# Tuning a nanobody against a GIY-YIG domain protein

Our target was a GIY-YIG domain-containing protein from Pseudomonadota: MAFWTYMLKCADGHFYVGHSDNLEARVAAHQSGTIGGYTHCRRPVVLVWSEYFSKREEAIAAERQIKGWSRAKKRALIDGDWGLISRLARSRS

We started from this nanobody, numbered sequentially along its chain: QVQLVESGGGLVQAGGSLRLSCAASGSDISYRSVGWYRQAPGKQRELVAAITSQGIIRYADSVKGRFTLSRDNAKNTVYLQMNSLKPEDTAVYYCNVFLFDNYWGQGTQVTVSS

Modelled complex:
């Protein structure tokens, strides 16, 4: 069964990170406003990054990890920054 | 629990070739962002090749044209084909799946002699 960790760019320029077992439905729910909380008042939202996982626990762990990242690290992830990926290898412990 | 097992290392003469394998168990790593790294004695671990979840492959400048990353989703395995090996490529090679809680295997030793 597939799980996803994803990142939305909100109208105010901030990022939202979540997980789901149905990425398309979850993103549509954020966009339509049927999900309350952080994204509701910050629509429109745009899916800017996602990653597949084979287990829910892995997607949840990835969500927690990325939520703790600075805005600069989140932007670098979206842009696919090779330098960031290399620096992450050095500081992953 | 995810386990990553690197294999395919060994002793090879300069100019030779090796193919490294990274076999995953406990998780499906198909379509995941996966990197090959190496660490020589006394040096920091460095990224030598990566494939992103969108299928973009990138290489460190020091290995471009010589190393090729590929994957076989049916075998849950990622490969690093290393051609035209140089003594400077001597290191322990590791694979790692991006966003897996810093899990690193034992690696596989590659030694390139003159």
């Amino acid at each position: 069964m597939a799980f996803w960790t994803y990142m939305l760019k909100c109208a105010d320029g901030h990022f939202y990170v979540g997980h789901s077992d149905n990425l398309e439905a979850r993103v549509a729910a954020h966009q339509s406003g049927t999900i309350g909380g952080y994204t509701h008042c910050r629509r429109p939202v745009v899916l800017v990054w996602s990653e597949y996982f084979s287990k829910r626990e892995e997607a949840i762990a990835a969500e927690r990890q990325i939520k703790g990242w600075s805005r600069a690290k989140k932007r670098a992830l979206i842009d696919g920054d090779w330098g960031l990926i290399s620096r992450l290898a050095r500081s992953r412990s | 629990q995810v386990q990553l097992v690197e294999s395919g290392g060994g002793l090879v003469q300069a100019g030779g070739s090796l193919r490294l394998s990274c076999a995953a168990s406990g998780s499906d790593i198909s379509y995941r962002s996966v990197g090959w790294y190496r660490q020589a004695p006394g040096k920091q671990r460095e990224l030598v090749a990566a494939i992103t979840s969108q299928g973009i492959i990138r290489y460190a400048d020091s290995v471009k044209g010589r190393f090729t990353l590929s994957r076989d989703n049916a075998k849950n395995t990622v490969y690093l084909q290393m051609n035209s090996l140089k003594p400077e490529d001597t290191a322990v090679y590791y694979c790692n799946v991006f966003l897996f809680d810093n899990y690193w295997g034992q690696g596989t030793q590659v030694t390139v002699s003159s």

All structures and effects on binding came from a computational model's assessment of the interface, and none was measured.

## 1. L99Y

We began with L99Y in CDR3, and predicted binding was reduced. The binder's Leu99 had nestled among the target's Trp49, Ala62, Ile66 and Trp69, whereas the tyrosine design could not be placed reliably. A larger ring with a polar tip probably suited that greasy patch poorly, and the starting design remained the current lead.

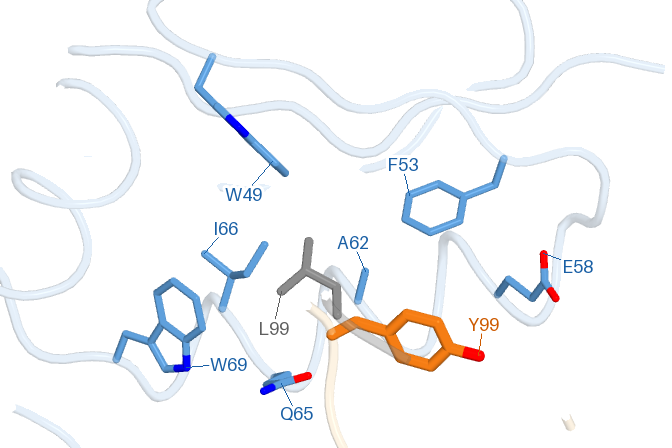
L99Y is shown near target Trp49, Ala62, Ile66 and Trp69, with the old side chain gray, the new one orange and target residues blue. The close-ups each come from a single predicted structure, whose polar contacts are dashed; the description keeps to bonds found in a majority of the models.

## 2. S27N and R58M

Pairing S27N in CDR1 with R58M in CDR2 was computed to be unfavorable. In the current lead, Ser27 hydrogen-bonded to the target's Glu58, and Arg58 lay against the target's Trp82. Either contact might have suffered, but without a trustworthy structure we could not tell which.

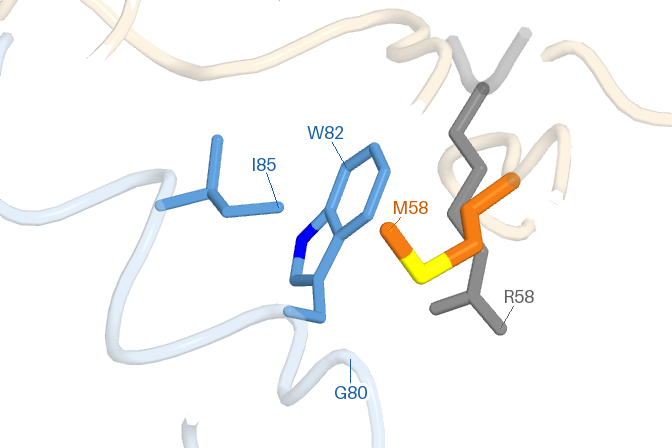
R58M is shown with target Gly80, Trp82 and Ile85.

## 3. F100P and D101G

The next design combined F100P and D101G in CDR3, and predicted binding was greatly improved. The binder's Phe100 had rested on target Phe53 and Glu58; proline kept both and also reached Ala61 and Ala62 on the target's helix. Where the binder's Asp101 had only grazed target Gln65, glycine bonded to it through the backbone.

Now consider the neighbors. Target Gln65 also gained a backbone hydrogen bond from the binder's Phe98 and packing from its Leu99, suggesting that the whole loop fitted the helix better. Farther off, binder Ser53 moved its hydrogen bond from target Glu51 to the backbone of target Ser50, and binder Arg32 lost one to target Tyr52. Neither swap could claim the credit alone, and both went into the current lead.

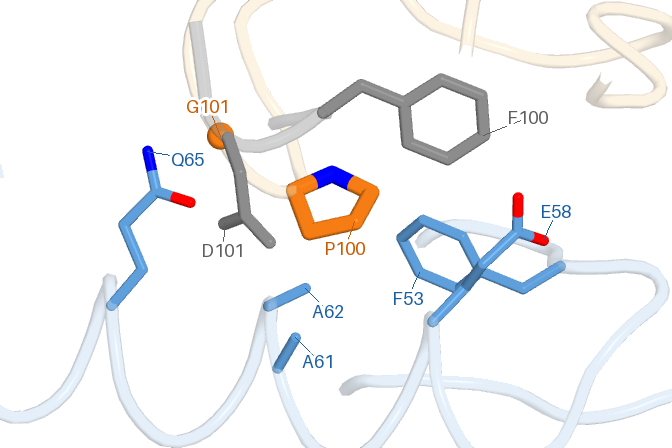
F100P and D101G are shown with target Phe53, Glu58, Ala61, Ala62 and Gln65.

## 4. I51E

With I51E in CDR2, the design underperformed the current lead by a wide margin in silico. The binder's Ile51 had scarcely met target Trp82, so direct contacts did not explain this, and no dependable complex emerged. Perhaps a charge in place of a hydrophobic residue disturbed the nanobody's own packing.

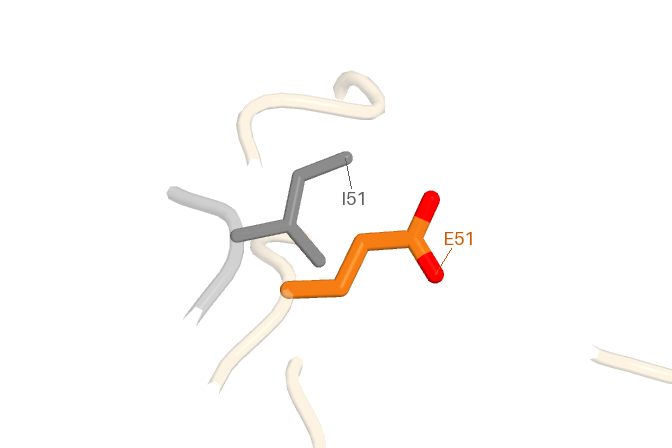
I51E is shown with no target residue near enough to draw.

## 5. S30E and Y103Q

Together, S30E in CDR1 and Y103Q in CDR3 were predicted to improve binding. Their own contacts offered no explanation: binder position 30 just brushed target Tyr52 before and after, and position 103 had no lasting partner.

Elsewhere, the binder's Ser27 gained a hydrogen bond to target Ser54, its Thr52 met target Gly80, and its Leu99 met target Phe53, while CDR3 let go of target Leu77. A small shift in seating may have helped. Both swaps were carried forward.

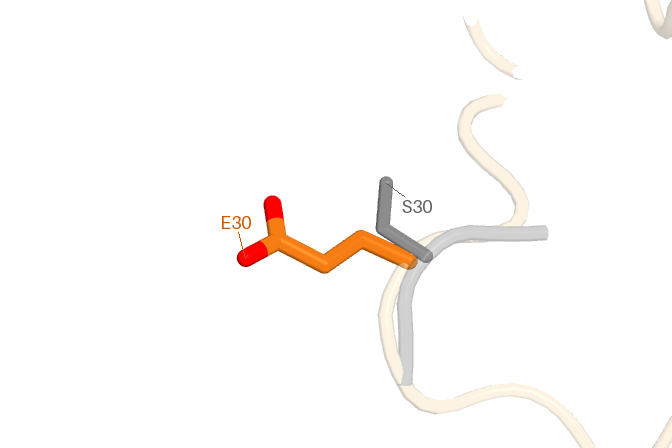
S30E is shown with no target residue within drawing range.

## 6. G26Y and R32N

Two CDR1 swaps, G26Y and R32N, sharply reduced predicted binding. The current lead's Gly26 made only glancing contact with target Lys55, but its Arg32 formed salt bridges with the target's Glu51 and Glu58 and leaned on target Phe53. Asparagine is too short and lacks the charge for that job. That seemed the likelier cause, although the pose was uncertain and the tyrosine might have contributed.

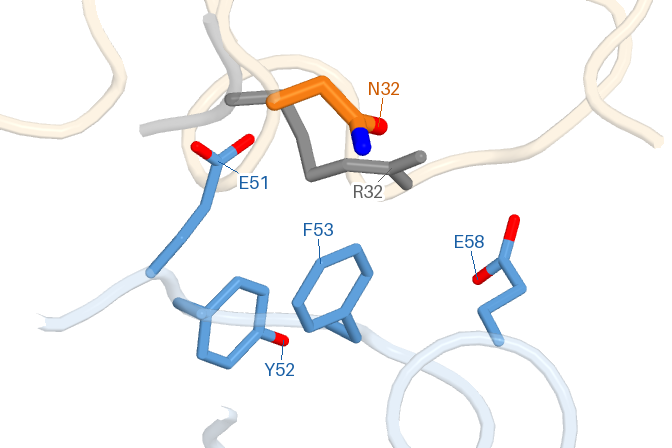
R32N, laid onto the earlier design's pose, is shown with target Glu51, Tyr52, Phe53 and Glu58.

## 7. S33Y

On its own, S33Y in CDR1 was computed to be strongly unfavorable. The binder's Ser33 had held target Glu51 through both backbone and side chain while touching target Trp82. Tyrosine kept the backbone bond and the packing, and even reached target Ile85, but gave up the side-chain bond.

The framework gained contacts with target Ser86 and Arg90, while CDR2 lost some at target Asp79 and Gly80. Extra bulk apparently could not replace a small, well-placed hydroxyl.

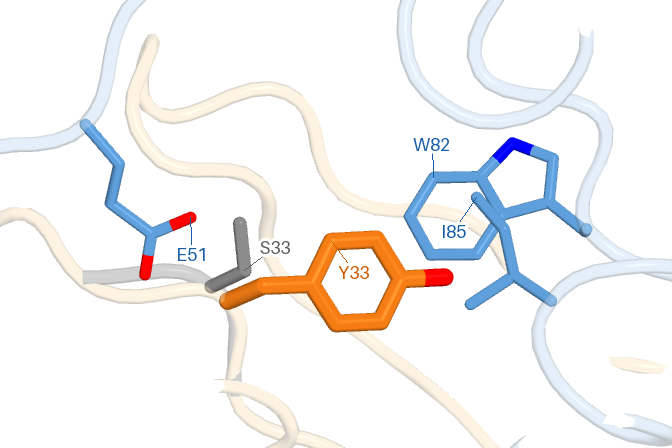
S33Y is shown with target Glu51, Trp82 and Ile85.

## 8. R32N and S33A

A design carrying R32N and S33A was far inferior by the score and had no convincing bound arrangement. Think about what target Glu51 stood to lose: the charge of binder Arg32 and the hydroxyl of binder Ser33. Removing both plausibly loosened CDR1, though we could not divide the blame.

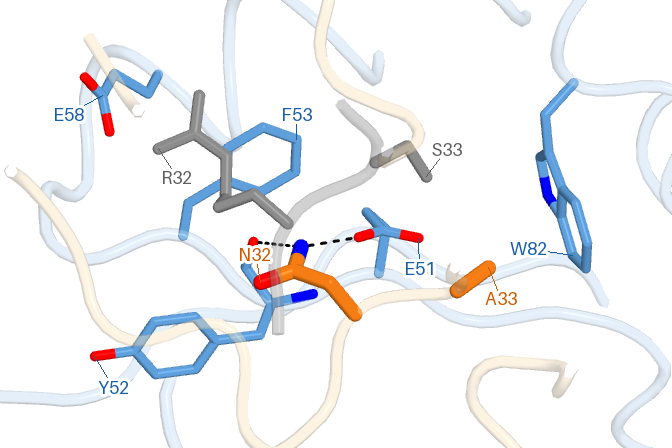
R32N and S33A are shown with target Glu51, Phe53, Glu58 and Trp82.

## 9. D28Q and R32V

Staying in CDR1, D28Q with R32V was predicted to impair binding severely, and the model could not settle on a complex. The binder's Asp28 had bonded to target Ser54 through its backbone, which glutamine could in principle also do. Valine, however, could not replace the salt bridges to target Glu51 and Glu58, so suspicion again fell on losing the arginine.

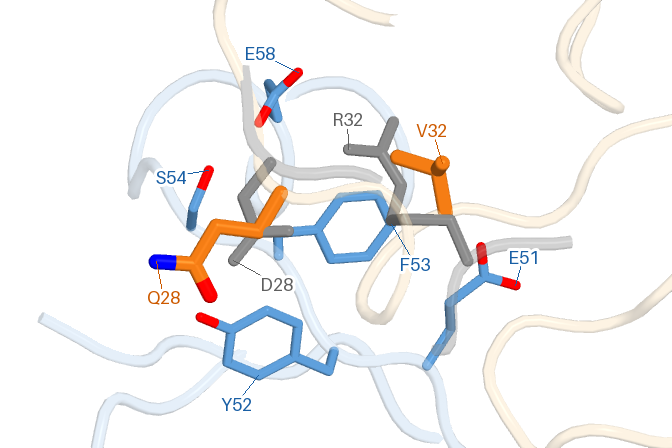
R32V and D28Q, laid onto the earlier design's pose, are shown with target Glu51, Phe53, Ser54 and Glu58.

## 10. S27D and R58N

When S27D came with R58N, predicted binding was reduced. The binder's Asp27 kept serine's hydrogen bond to target Ser54 but lost the one to target Glu58, leaving two negative charges close together. Its Arg58 had bonded to the backbone of target Asp79 and Gly80, whereas the shorter asparagine hardly reached Gly80.

Target Glu51 also lost its salt bridge to binder Arg32 and its backbone bond from binder Ser33, though it gained a bond from binder Ser53. Both repulsion and lost reach may have mattered.

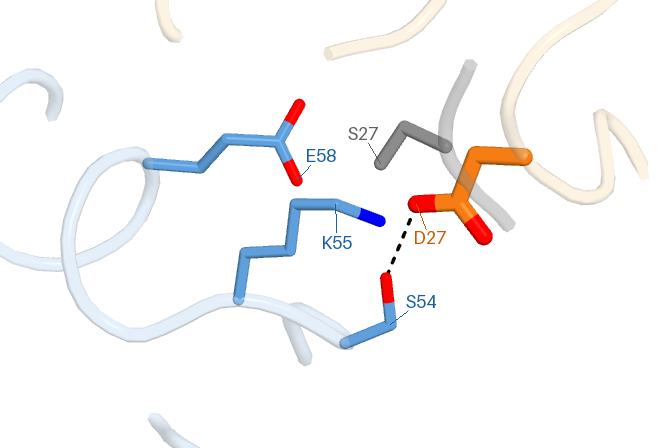
S27D is shown with target Ser54, Lys55 and Glu58.

## 11. F98P

Back in CDR3, the F98P design outperformed the current lead in silico. The binder's Phe98 had packed against target Trp82; proline preserved that contact and added a backbone hydrogen bond to target Gln65, possibly by holding the loop in a suitable shape.

Meanwhile, binder Leu47 shifted from Trp82 to Gly83 on the target, and binder Ser27 released target Ser54. This design became the current lead.

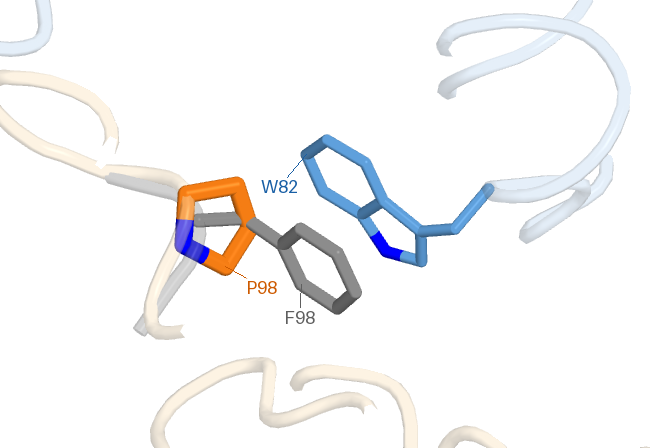
F98P is shown with target Trp82.

## 12. S27K

The single swap S27K was computed to be unfavorable. You might expect lysine to suit the target's acidic Glu58, but it only skimmed that residue, where serine had made a hydrogen bond. Binder Gly26 also lost its backbone bond to target Lys55, and binder Arg32 its salt bridge to target Glu51. Fit seemed to count for more here than opposite charge.

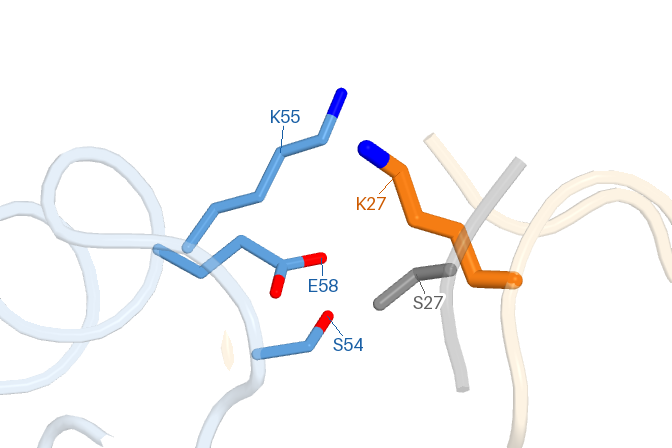
S27K is shown with target Ser54, Lys55 and Glu58.

## 13. S33Y

S33Y returned, now alongside the binder's Pro98, and predicted binding was greatly reduced. In the current lead, the Ser33 side chain hydrogen-bonded to both Glu51 and Trp82 of the target. Tyrosine lost those bonds, keeping just the backbone bond and the packing.

New CDR1 contacts with target Ser54 came with losses at target Gly80, Gly83 and Arg90. Seeing this in two backgrounds strengthened the case for serine.

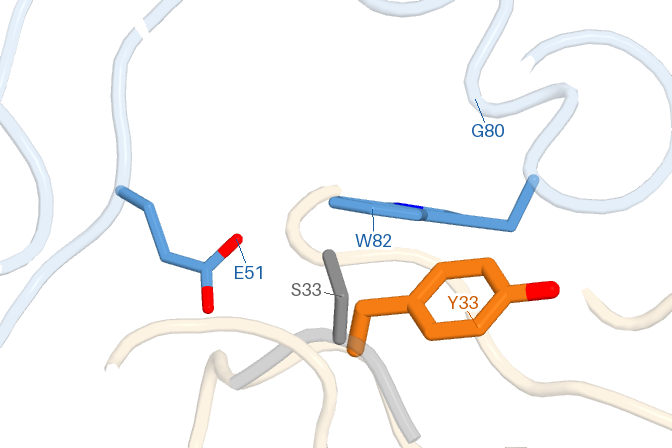
S33Y is shown with target Glu51, Gly80 and Trp82.

## 14. R32Y and S53L

Combining R32Y in CDR1 with S53L in CDR2 gave a design that heavily underperformed in silico, with no credible placement. Tyrosine lacked the charge with which binder Arg32 had engaged the target's glutamates. Leucine lacked the hydroxyl with which binder Ser53 had bonded to target Trp49 and the backbone of target Ser50. Either loss could have been responsible.

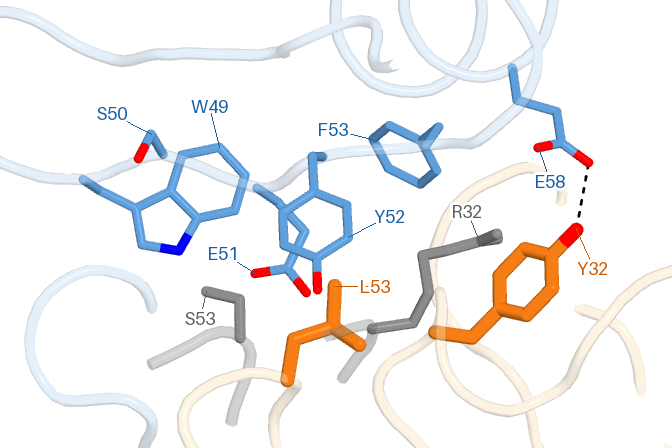
R32Y and S53L are shown with target Trp49, Ser50, Glu51, Phe53 and Glu58.

## 15. E30S and P100G

After E30S and P100G, predicted binding was essentially unchanged. Binder position 30 gave up only a faint touch on target Tyr52. Glycine at binder position 100 shed proline's packing on target Phe53, Glu58, Ala61 and Ala62, but made a backbone hydrogen bond to target Gln65.

The binder's Leu47 and Ala50 also picked up target Trp82, and its Ser27 regained target Ser54. The gains may have balanced the losses, and the current lead stayed.

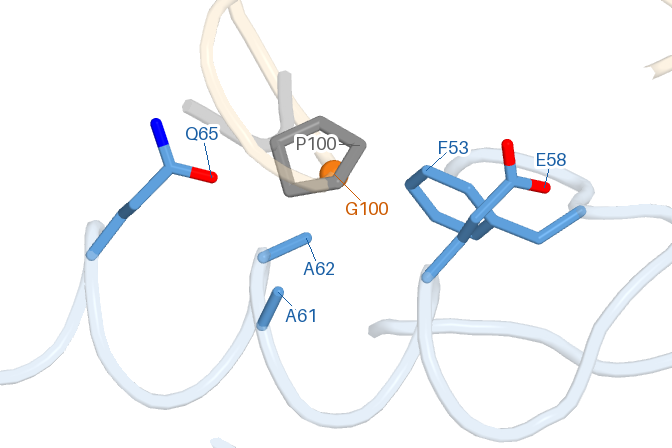
P100G is shown with target Phe53, Glu58, Ala61, Ala62 and Gln65.

## 16. G26Y and G101N

Replacing two glycines, through G26Y and G101N, was predicted to impair binding. The binder's Tyr26 retained the backbone bond to target Lys55. Its Asn101, though, lost glycine's bond to target Gln65, while binder Pro98 and Leu99 lost their hold on that same residue and binder Pro100 left target Phe53. This pointed toward position 101, although the swap was not tested alone.

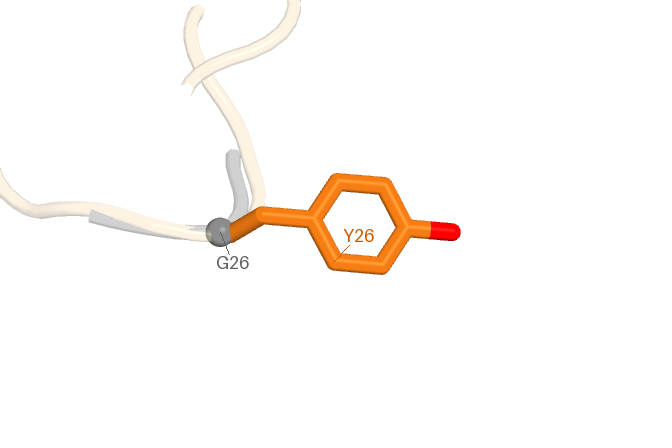
G26Y is shown with no target residue close enough to include.

## 17. S27R and P100R

The design with S27R and P100R was markedly inferior by the score, and its pose was unreliable. Binder Ser27 had bonded to target Glu58, and binder Pro100 had sat against that same helix. Long arginines may have crowded these sites despite the negative charge nearby.

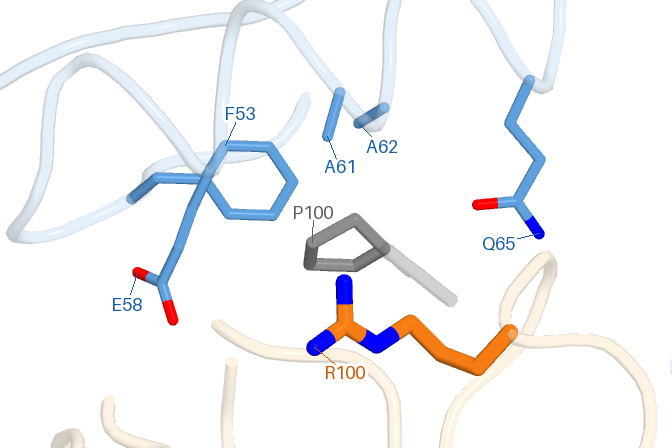
P100R, laid onto the earlier design's pose, is shown with target Phe53, Glu58, Ala61, Ala62 and Gln65.

## What the predictions favored

The best design carried S30E, F98P, F100P, D101G and Y103Q. Its interface was modelled with confidence, and predicted binding was greatly improved over the start.

Its sequence was: QVQLVESGGGLVQAGGSLRLSCAASGSDIEYRSVGWYRQAPGKQRELVAAITSQGIIRYADSVKGRFTLSRDNAKNTVYLQMNSLKPEDTAVYYCNVPLPGNQWGQGTQVTVSS

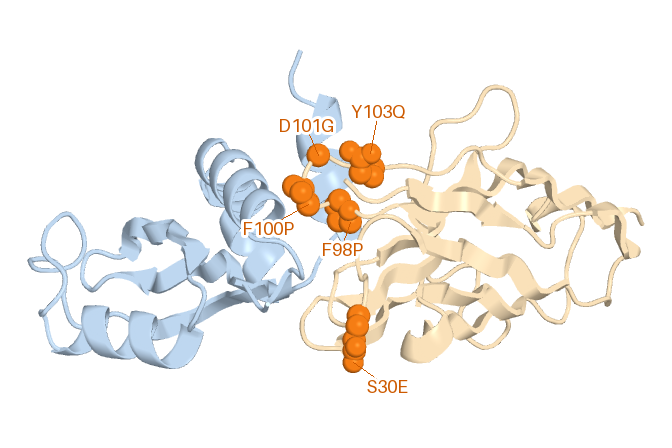
The whole final complex is shown with the target pale blue, the binder pale orange and side chains that differ from the start as orange spheres.

So what did this target want? In CDR1, the predictions favored a long, positive Arg32 between the target's Glu51 and Glu58, supported by small hydrogen-bonding serines at binder positions 27 and 33. Every design lacking that arginine fared far worse, though each carried a second swap. In CDR2, they favored keeping a hydrophobic Ile51, with polar Ser53 and long Arg58 reaching the target's backbone.

In CDR3, they favored Leu99 in the hydrophobic patch around target Trp49, Ile66 and Trp69. Around it, the binder's compact Pro98, Pro100 and Gly101 appeared to bring the backbone within bonding reach of target Gln65. Glycine was also tolerated at position 100, alongside E30S. The binder's Glu30 and Gln103 had no clear contact role.

The predictions argued against tyrosine at binder positions 33 and 99, glutamate at 51, either charge at 27, and probably a larger residue at 101 or arginine at 100. Above all, they favored side chains that fitted closely while preserving the hydrogen bonds and salt bridges to the target's Glu51, Glu58 and Gln65.